The target is the sulfur carrier protein ThiS from Planctomycetota.

Target sequence: MPSLRINGTDHAFPGDTLPATVAELLNALEIDHATVVAEVDGQIVERTRFGETPIREGQSIELVRFVGGG

Starting antibody Fv, with heavy (H:) and light (L:) chains each numbered sequentially: VH: EVQLQQSGAELVRPGASVKLSCTASGFTSTLYSIHWVKQRPEQGLEWIGRILFLLDITEYDPSFQGKATITADTSSNTAYLELSSLTSEDTAVYYCTRFDLLYPRGFDYWGQGTSVTVSS VL: DIQMTQSPASLSASVGETVTITCRASGNVYNRLAWYQQKQGKSPQLLVYNANNLYDGVPSRFSGSGSGTQYSLKINSLQPEDFGSYYCQHYLRNRPKTFGGGTKLEVK

Folding the sequences together gives this model.
């Protein structure tokens, strides 16, 4: 099964359920795109590019929630 | 082996607050959310809200805004439900349950429930 | 959000009978629908997921069917342990929230 490292932990995706893009990953995790910053293999991904940024198995992804003024 | 263990029954006075716990064990992933569900005596199931352990993201049903606060401690795999300003309408059994985001199948594991009784 | 209308609200039946409970969604849930059983004094338990997949350990006399906005749970040859309450719930886009109103299945 293909896997991704997300926030320091490896996760296996069953079948062919590996998200193709950052946007698809966030949707699968039910995360509002506007509330997070994403980094793929050390590269920050702007929110406007979540839909076009591909994900491949074995990549390291860091997701950080905006800690805004509430 | 996979379990959601909830804290014990609570008897509390009106106006007080109570904090319930739900500890997950035997899970191999943090890509799930814990949901809280209320059931008053002889009533159906009411969704309260959820927390995603990965990012501590919460969501509440509008009718529980201001009543319920959901938090988590990822180091102990424990979610909490705090209910404030208790009234007799808060007398219910409260369940925690899991939604697996990698293998979505609805709520596949349920805690045993925590009975909360609000009386003077 | 998508509302779930469950019918009937209560149902009386005898051991050995076959019963069907229905759940209607206000919009297409694309088979992202679960059925739960709750016996008196116990936690709900998952019976069926993705509309027609039996969860592990669930007896084969239970079956789910349907698509789009119309879904059903069928229990063939009722057993004494099948009496209790049943709930449907959608989880479209991984957002499980609204339950159906429930069906109380009682012995006749």
């Amino acid at each position: 099964m293909p896997s991704l490292r997300i926030n320091g932990t490896d996760h296996a995706f069953p079948g062919d359920t590996l998200p193709a893009t950052v946007a698809e990953l966030l949707n699968a995790l039910e995360i509002d795109h506007a509330t997070v910053v994403a980094e793929v293999d050390g590269q920050i991904v702007e929110r406007t590019r979540f839909g076009e940024t591909p994900i491949r198995e074995g990549q390291s992804i860091e997701l950080v929630r905006f800690v805004g003024g509430g | 082996e996979v379990q959601l263990q909830q804290s014990g029954a609570e008897l509390v006075r009106p106006g007080a607050s109570v904090k319930l716990s739900c500890t997950a064990s035997g899970f191999t992933s943090t890509l799930y959310s814990i949901h809280w569900v209320k059931q008053r005596p002889e009533q159906g199931l009411e969704w309260i809200g959820r927390i995603l352990f990965l990012l501590d993201i919460t969501e509440y049903d509008p009718s529980f805004q201001g009543k319920a606060t959901i938090t988590a401690d990822t180091s102990s795999n424990t979610a909490y439900l705090e209910l404030s300003s208790l009234t007799s309408e808060d007398t219910a059994v409260y369940y925690c349950t899991r939604f697996d985001l990698l293998y979505p199948r609805g709520f596949d594991y349920w805690g045993q429930g925590t009975s909360v009784t609000v009386s003077s | 959000d998508i509302q779930m209308t469950q019918s009937p609200a209560s149902l009386s039946a005898s051991v050995g009978e076959t019963v069907t409970i229905t759940c209607r969604a206000s919009g297409n849930v694309y088979n992202r629908l679960a059925w739960y059983q709750q016996k008196q004094g116990k936690s709900p338990q998952l019976l069926v997921y993705n509309a027609n997949n039996l969860y592990d350990g669930v007896p084969s006399r239970f079956s789910g069917s349907g698509s789009g906005t119309q879904y059903s749970l069928k229990i063939n040859s009722l057993q004494p342990e099948d009496f209790g309450s049943y709930y449907c719930q959608h989880y479209l886009r991984n957002r499980p929230k609204t339950f159906g109103g429930g069906t109380k299945l009682e012995v006749k």

All the structures and binding effects that follow are computed, and none has been measured.

## Mutant 1: H:L54E

We begin with H:L54E, which underperforms in silico against our baseline, the best design so far and for now the starting antibody. In CDR-H2, H:L54 rests against target loop residue N7. With glutamate, no reliable binding pose emerges, perhaps because a charge is costly where a nonpolar side chain was sheltered.

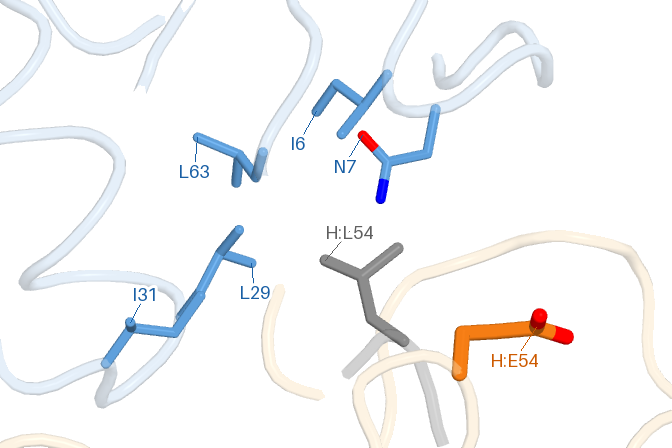
H:L54E is overlaid on the baseline pose near target I6, N7 and L29, with the old side chain gray, the new one orange and target residues blue. Each close-up shows one of several predicted models, with close polar atoms joined by dashes; the text counts only contacts that most of the models share.

## Mutant 2: H:L31N and H:L55M

With H:L31N and H:L55M together, the modelled interaction gets weaker. H:L31 in CDR-H1 lies against target H11 and L29. H:L55 in CDR-H2 meets target I31 and L63, and makes a backbone hydrogen bond to target R65. One replacement adds polarity and the other flexibility, but the mutant's placement is uncertain and we cannot divide the blame.

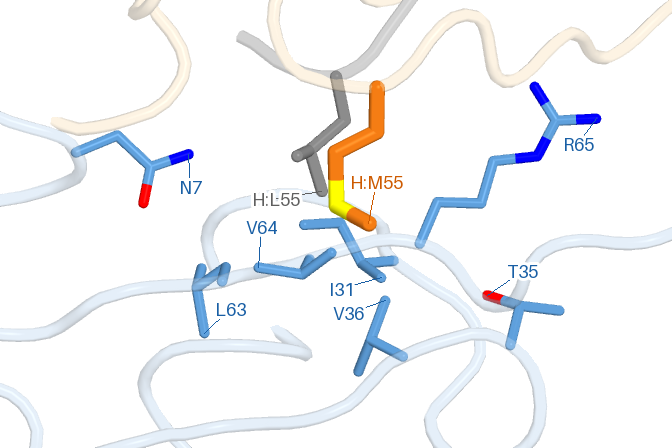
H:L55M is shown with target I31, L63 and R65.

## Mutant 3: H:T30Q

H:T30Q leaves the modelled interaction about the same. Threonine at this CDR-H1 position only grazes target H11, and the longer glutamine does no more. The baseline stands.

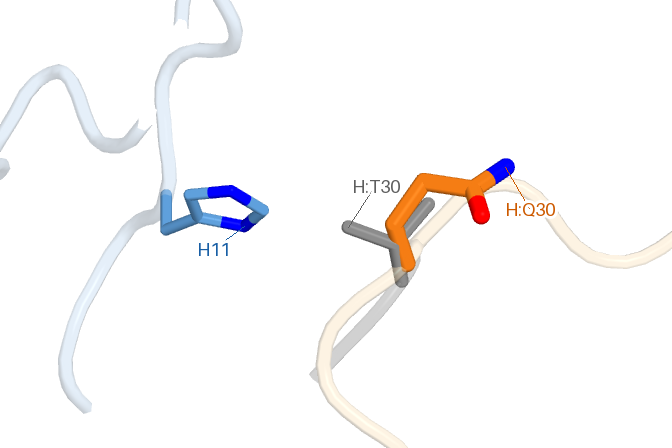
H:T30Q is shown beside target H11.

## Mutant 4: H:L55Y and H:L102I

The pair H:L55Y and H:L102I underperforms in silico. Tyrosine puts a ring where leucine met target I31 and L63, while isoleucine moves the branch point of the CDR-H3 side chain that touches target F13. No dependable pose results, and either change of shape could be responsible.

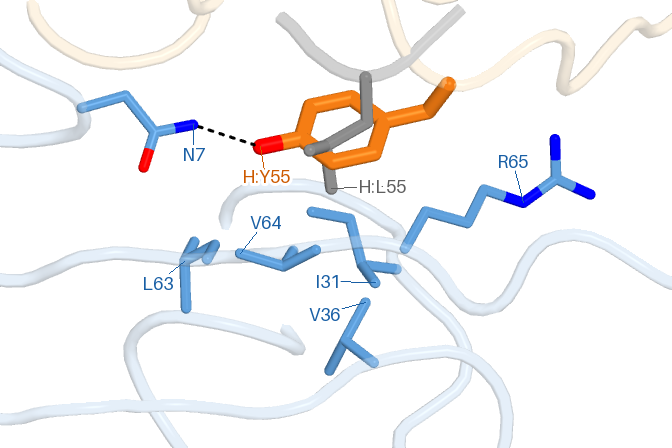
H:L55Y is shown among target N7, I31, L63 and R65.

## Mutant 5: H:L31F and H:Y103F

Combining H:L31F with H:Y103F weakens the modelled interaction. The first enlarges the side chain facing target H11 and L29, and the second removes the hydroxyl from a CDR-H3 ring lying on target P14. Both new residues are hydrophobic, yet the complex cannot be placed with confidence.

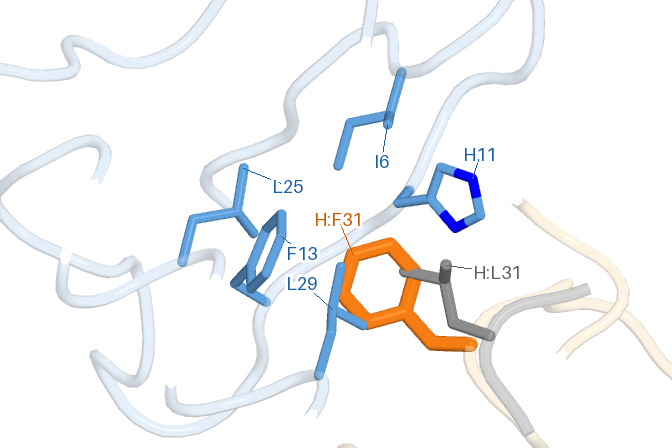
H:L31F is shown with target H11, F13 and L29.

## Mutant 6: H:L55E

On its own, H:L55E underperforms in silico. Target R65 might look like a partner for glutamate, but the existing hydrogen bond uses the binder's backbone, while the leucine side chain meets target I31 and L63. Those nonpolar neighbours probably suit a charge poorly, although the mutant's pose is too uncertain to tell.

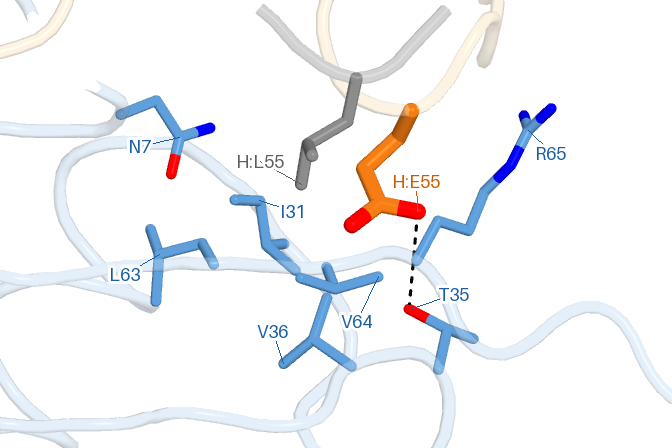
H:L55E is shown near target I31, L63 and R65.

## Mutant 7: H:L31Y and L:N94L

The modelled interaction gets weaker with H:L31Y and L:N94L. Tyrosine adds bulk by target H11 and L29. In CDR-L3, L:N94 hydrogen-bonds to the backbone of target A28, which a leucine side chain cannot do. With no trustworthy pose, both replacements remain suspects.

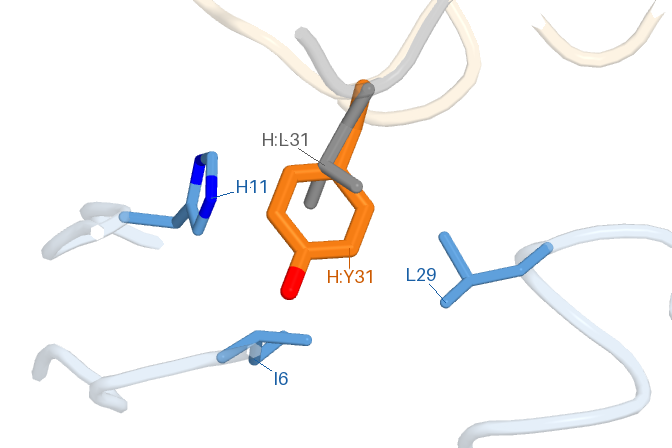
H:L31Y is overlaid on the baseline pose with target I6, H11 and L29.

## Mutant 8: H:L31Y

Now take H:L31Y alone: it also underperforms in silico, again without a settled pose. So this replacement is unfavourable even with L:N94 intact. Leucine may simply fit the space by target H11 and L29 better than a large ring does.

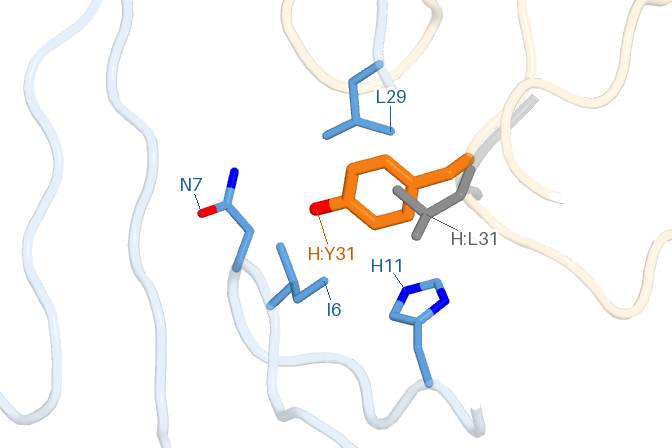
H:L31Y is shown with target I6, N7, H11 and L29.

## Mutant 9: H:L55Y

With H:L55Y alone, the modelled interaction gets stronger, and this becomes the baseline. The pose shifts. Where leucine met target I31, L63 and R65, tyrosine lies against target I6 and N7 and hydrogen-bonds to target H11, apparently using both ring and hydroxyl.

Elsewhere, H:T30 gains a hydrogen bond to target H11, H:L31 reaches target F13, and H:I57 meets target R65. H:L54 leaves target N7, and L:N94 loses its bond to target A28. Looking back, H:L102I was the likely liability in mutant 4.

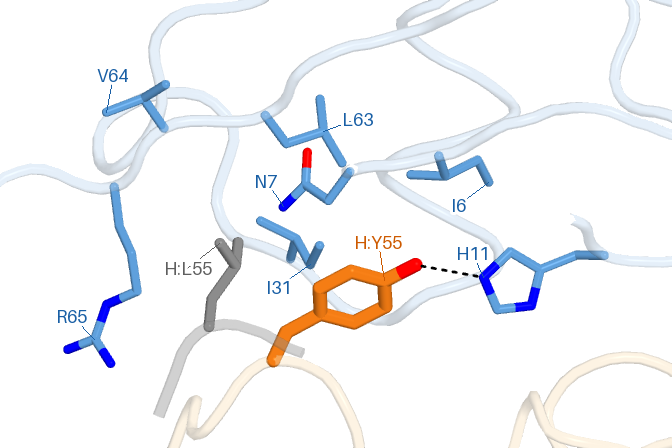
H:L55Y is shown with target I6, N7, H11 and L63.

## Mutant 10: H:L31E and H:F99N

H:L31E with H:F99N underperforms in silico by a wide margin. H:L31 now sits against target H11 and F13, while H:F99 in CDR-H3 just brushes target E30. Making both polar may sacrifice packing at the interface or within the antibody, but no reliable pose is available to show which.

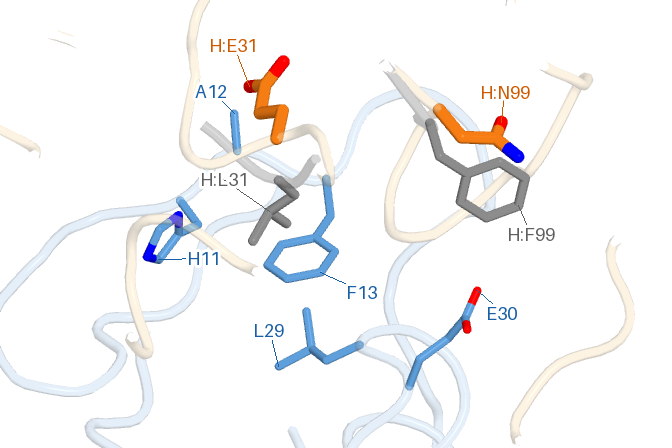
H:L31E and H:F99N are overlaid on the baseline pose with target H11, F13, L29 and E30.

## Mutant 11: H:L52G and H:L102M

For H:L52G plus H:L102M, the modelled interaction gets much weaker. Glycine removes the CDR-H2 side chain covering target I31, and flexible methionine replaces the leucine against target F13 and T17. Lost nonpolar packing is a plausible cause, though the docking is uncertain and neither replacement is tested alone.

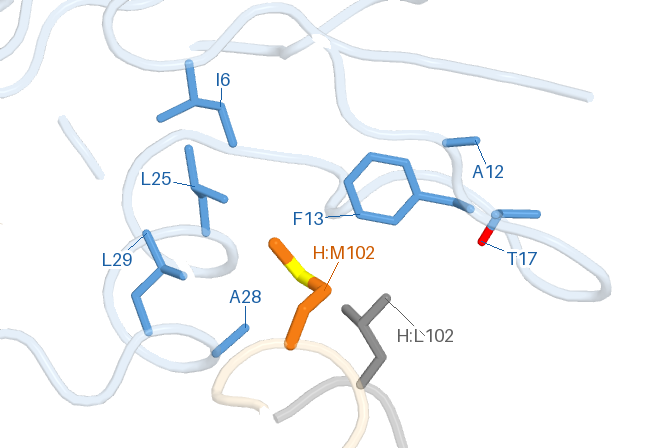
H:L102M is shown with target F13, T17, L25 and L29.

## Mutant 12: L:N94H

The single replacement L:N94H heavily underperforms in silico. In this baseline, L:N94 nestles against target E30 and makes a backbone hydrogen bond with it. Histidine yields no convincing pose, suggesting that its ring is hard to accommodate beside this target loop.

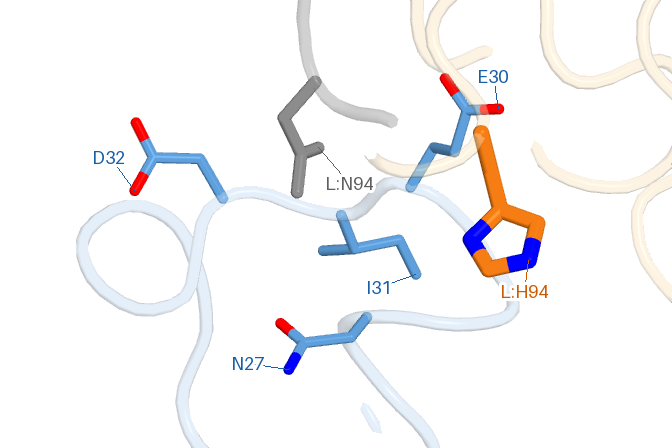
L:N94H is overlaid on the baseline pose near target N27, E30 and I31.

## Mutant 13: H:Y55L and H:F99Y

H:Y55L together with H:F99Y greatly outperforms the baseline in silico and takes its place. The restored leucine trades tyrosine's contacts with target I6, N7 and H11 for packing against target L63. H:L54 picks up target I6, and H:L102 loses target T17.

Notice that this design differs from the starting antibody only by H:F99Y, so that replacement accounts for the predicted gain over the start. Yet tyrosine, like phenylalanine, only skims target E30, and the contacts do not explain the size of the effect.

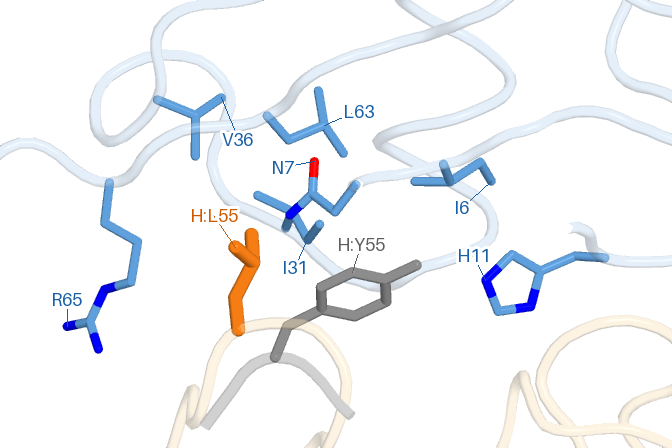
H:Y55L is shown with target I6, N7, H11 and L63.

## Mutant 14: H:L31M and H:L101W

Pairing H:L31M with H:L101W makes the modelled interaction weaker. Methionine keeps target H11 but loses leucine's contacts with target F13 and L29. In CDR-H3, H:L101 touched target L29 and E30, whereas tryptophan spreads across target H11, L25, A28 and L29.

H:R50, H:L52 and H:L54 also gain contact with target L29, and H:E59 no longer sits near the like charge of target E30. These apparent gains do not pay off, possibly because the fit at H:31 matters more.

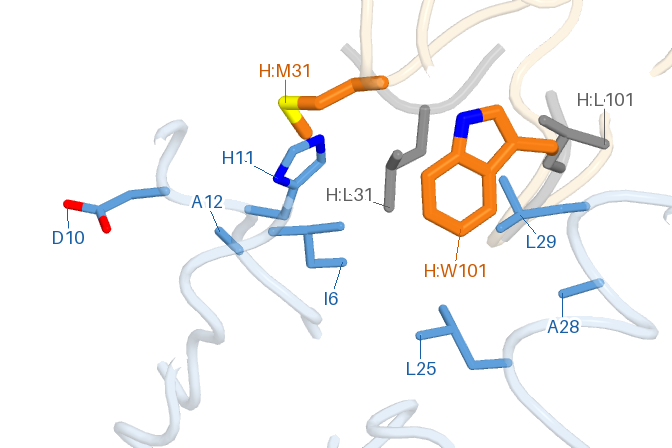
H:L101W and H:L31M are shown with target H11, L25, A28 and L29.

## Mutant 15: L:R93W

L:R93W underperforms in silico. This CDR-L3 arginine lies along target N27 and E30, and tryptophan hardly reaches either. A flexible, positive side chain probably suits this polar, acidic spot better than a rigid ring.

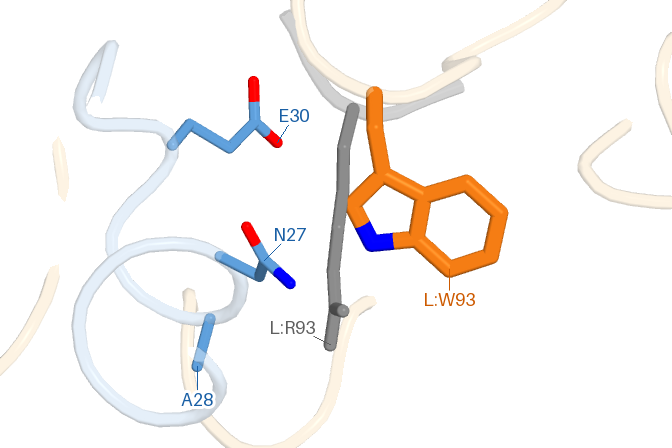
L:R93W is shown with target N27, A28 and E30.

## Mutant 16: H:R50N and H:Y103F

Under H:R50N and H:Y103F, the modelled interaction weakens. H:R50 in CDR-H2 hydrogen-bonds to the backbone of target E30, while the shorter asparagine holds no consistent contact. H:F103 still rests on target P14, and H:Y99 gains a hydrogen bond to target E30. Losing arginine's reach is the likelier cause, though it is not isolated.

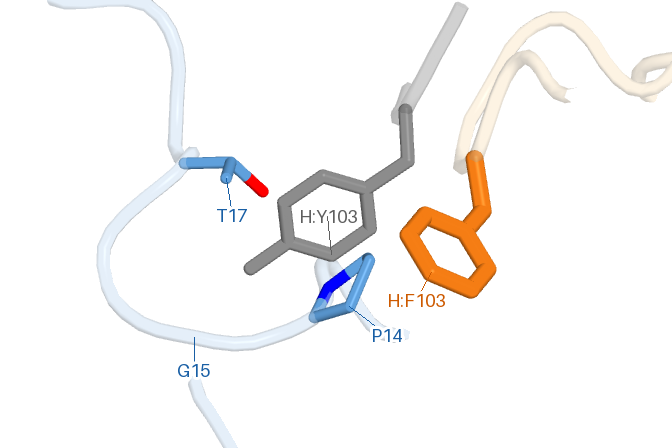
H:Y103F is shown beside target P14, G15 and T17.

## Mutant 17: H:L101P and H:L102F

The combination of H:L101P and H:L102F outperforms in silico and becomes the baseline. Proline keeps the contact with target L29 and gives up target E30. At H:102, leucine met just target F13, but phenylalanine also reaches target P19 and the helix residues L25, A28 and L29.

H:L31 adds target I6, H:L52 adds target L29, and H:R50 hydrogen-bonds to the backbone of target L29, while L:N94 loses its packing against target E30. The ring plausibly fills a hydrophobic patch as proline stiffens the loop, but the credit belongs to the pair.

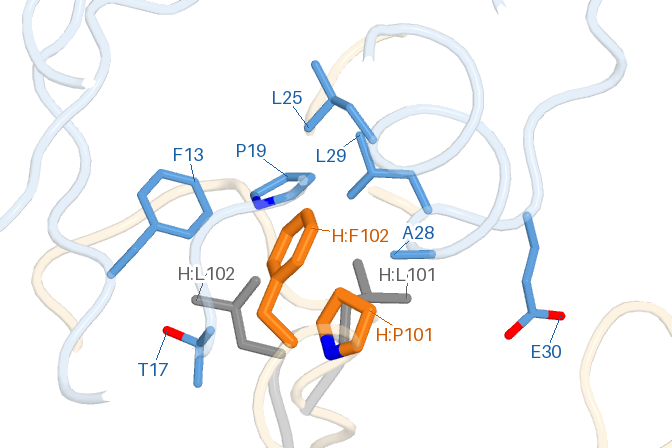
H:L102F and H:L101P are shown with target F13, P19, L25, A28 and L29.

## Mutant 18: H:F102L and L:R93N

With H:F102L and L:R93N, the modelled interaction gets weaker. Leucine retains target F13 and L29 but loses P19, L25 and A28. Where L:R93 lay along target N27, A28 and E30, asparagine touches E30 and hydrogen-bonds to the backbone of N27.

L:N94 regains its packing against target E30, but H:L31 loses target F13, H:L54 loses target I6, and H:R50 loses its bond to target L29. This fits a preference for the ring at H:102, although the lost arginine may contribute.

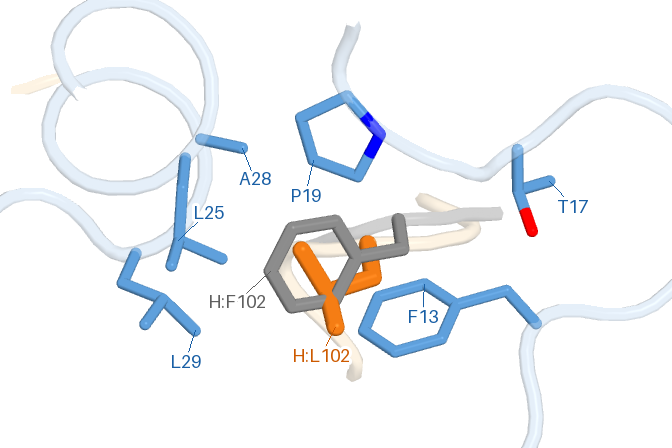
H:F102L is shown with target F13, P19, L25, A28 and L29.

## What this target wants

The best design is mutant 17, carrying H:F99Y, H:L101P and H:L102F. It far outperforms the start in silico, and its interface is predicted with confidence.

Final sequence: VH: EVQLQQSGAELVRPGASVKLSCTASGFTSTLYSIHWVKQRPEQGLEWIGRILFLLDITEYDPSFQGKATITADTSSNTAYLELSSLTSEDTAVYYCTRYDPFYPRGFDYWGQGTSVTVSS VL: DIQMTQSPASLSASVGETVTITCRASGNVYNRLAWYQQKQGKSPQLLVYNANNLYDGVPSRFSGSGSGTQYSLKINSLQPEDFGSYYCQHYLRNRPKTFGGGTKLEVK

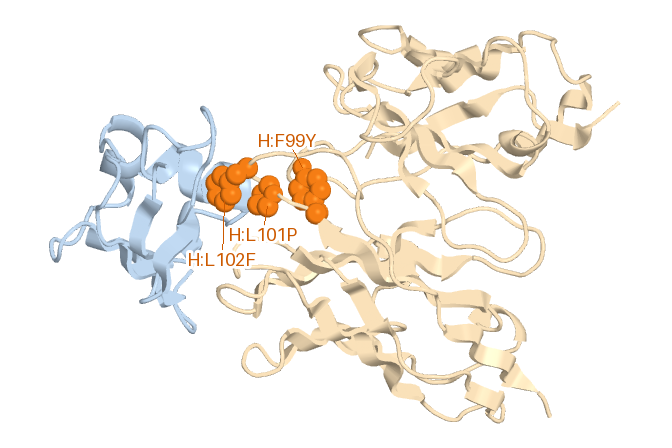
The final complex is shown with the target pale blue, the binder pale orange and the side chains that differ from the start as orange spheres.

The predictions favour well-fitted hydrophobic cover around target L29. That means leucine at H:31, against target I6, H11, F13 and L29, and proline at H:101 paired with phenylalanine at H:102, whose ring spans target F13, P19 and the helix. They also favour tyrosine at H:99, for reasons the contacts leave open.

In CDR-H2, nonpolar H:L52, H:L54, H:L55 and H:I57 cover target I6, N7, L29, I31, L63 and R65, while H:L55 and H:D56 make backbone hydrogen bonds to target R65. Tyrosine is also workable at H:55, with a shifted pose.

Around target E30, the predictions favour polar and positive partners. H:R50 bonds to the target backbone, L:R93 lies alongside, L:N94 makes a backbone hydrogen bond, and L:K97 forms a salt bridge. The like charge of H:E59 remains nearby, untested.

The computed results argue against glutamate at H:54 or H:55, tyrosine at H:31, tryptophan at L:93 and histidine at L:94. Less directly, they discourage other replacements of H:L31 and shortening H:R50 or H:L52. Extra bulk is favoured only where the target appears to offer a surface that matches it.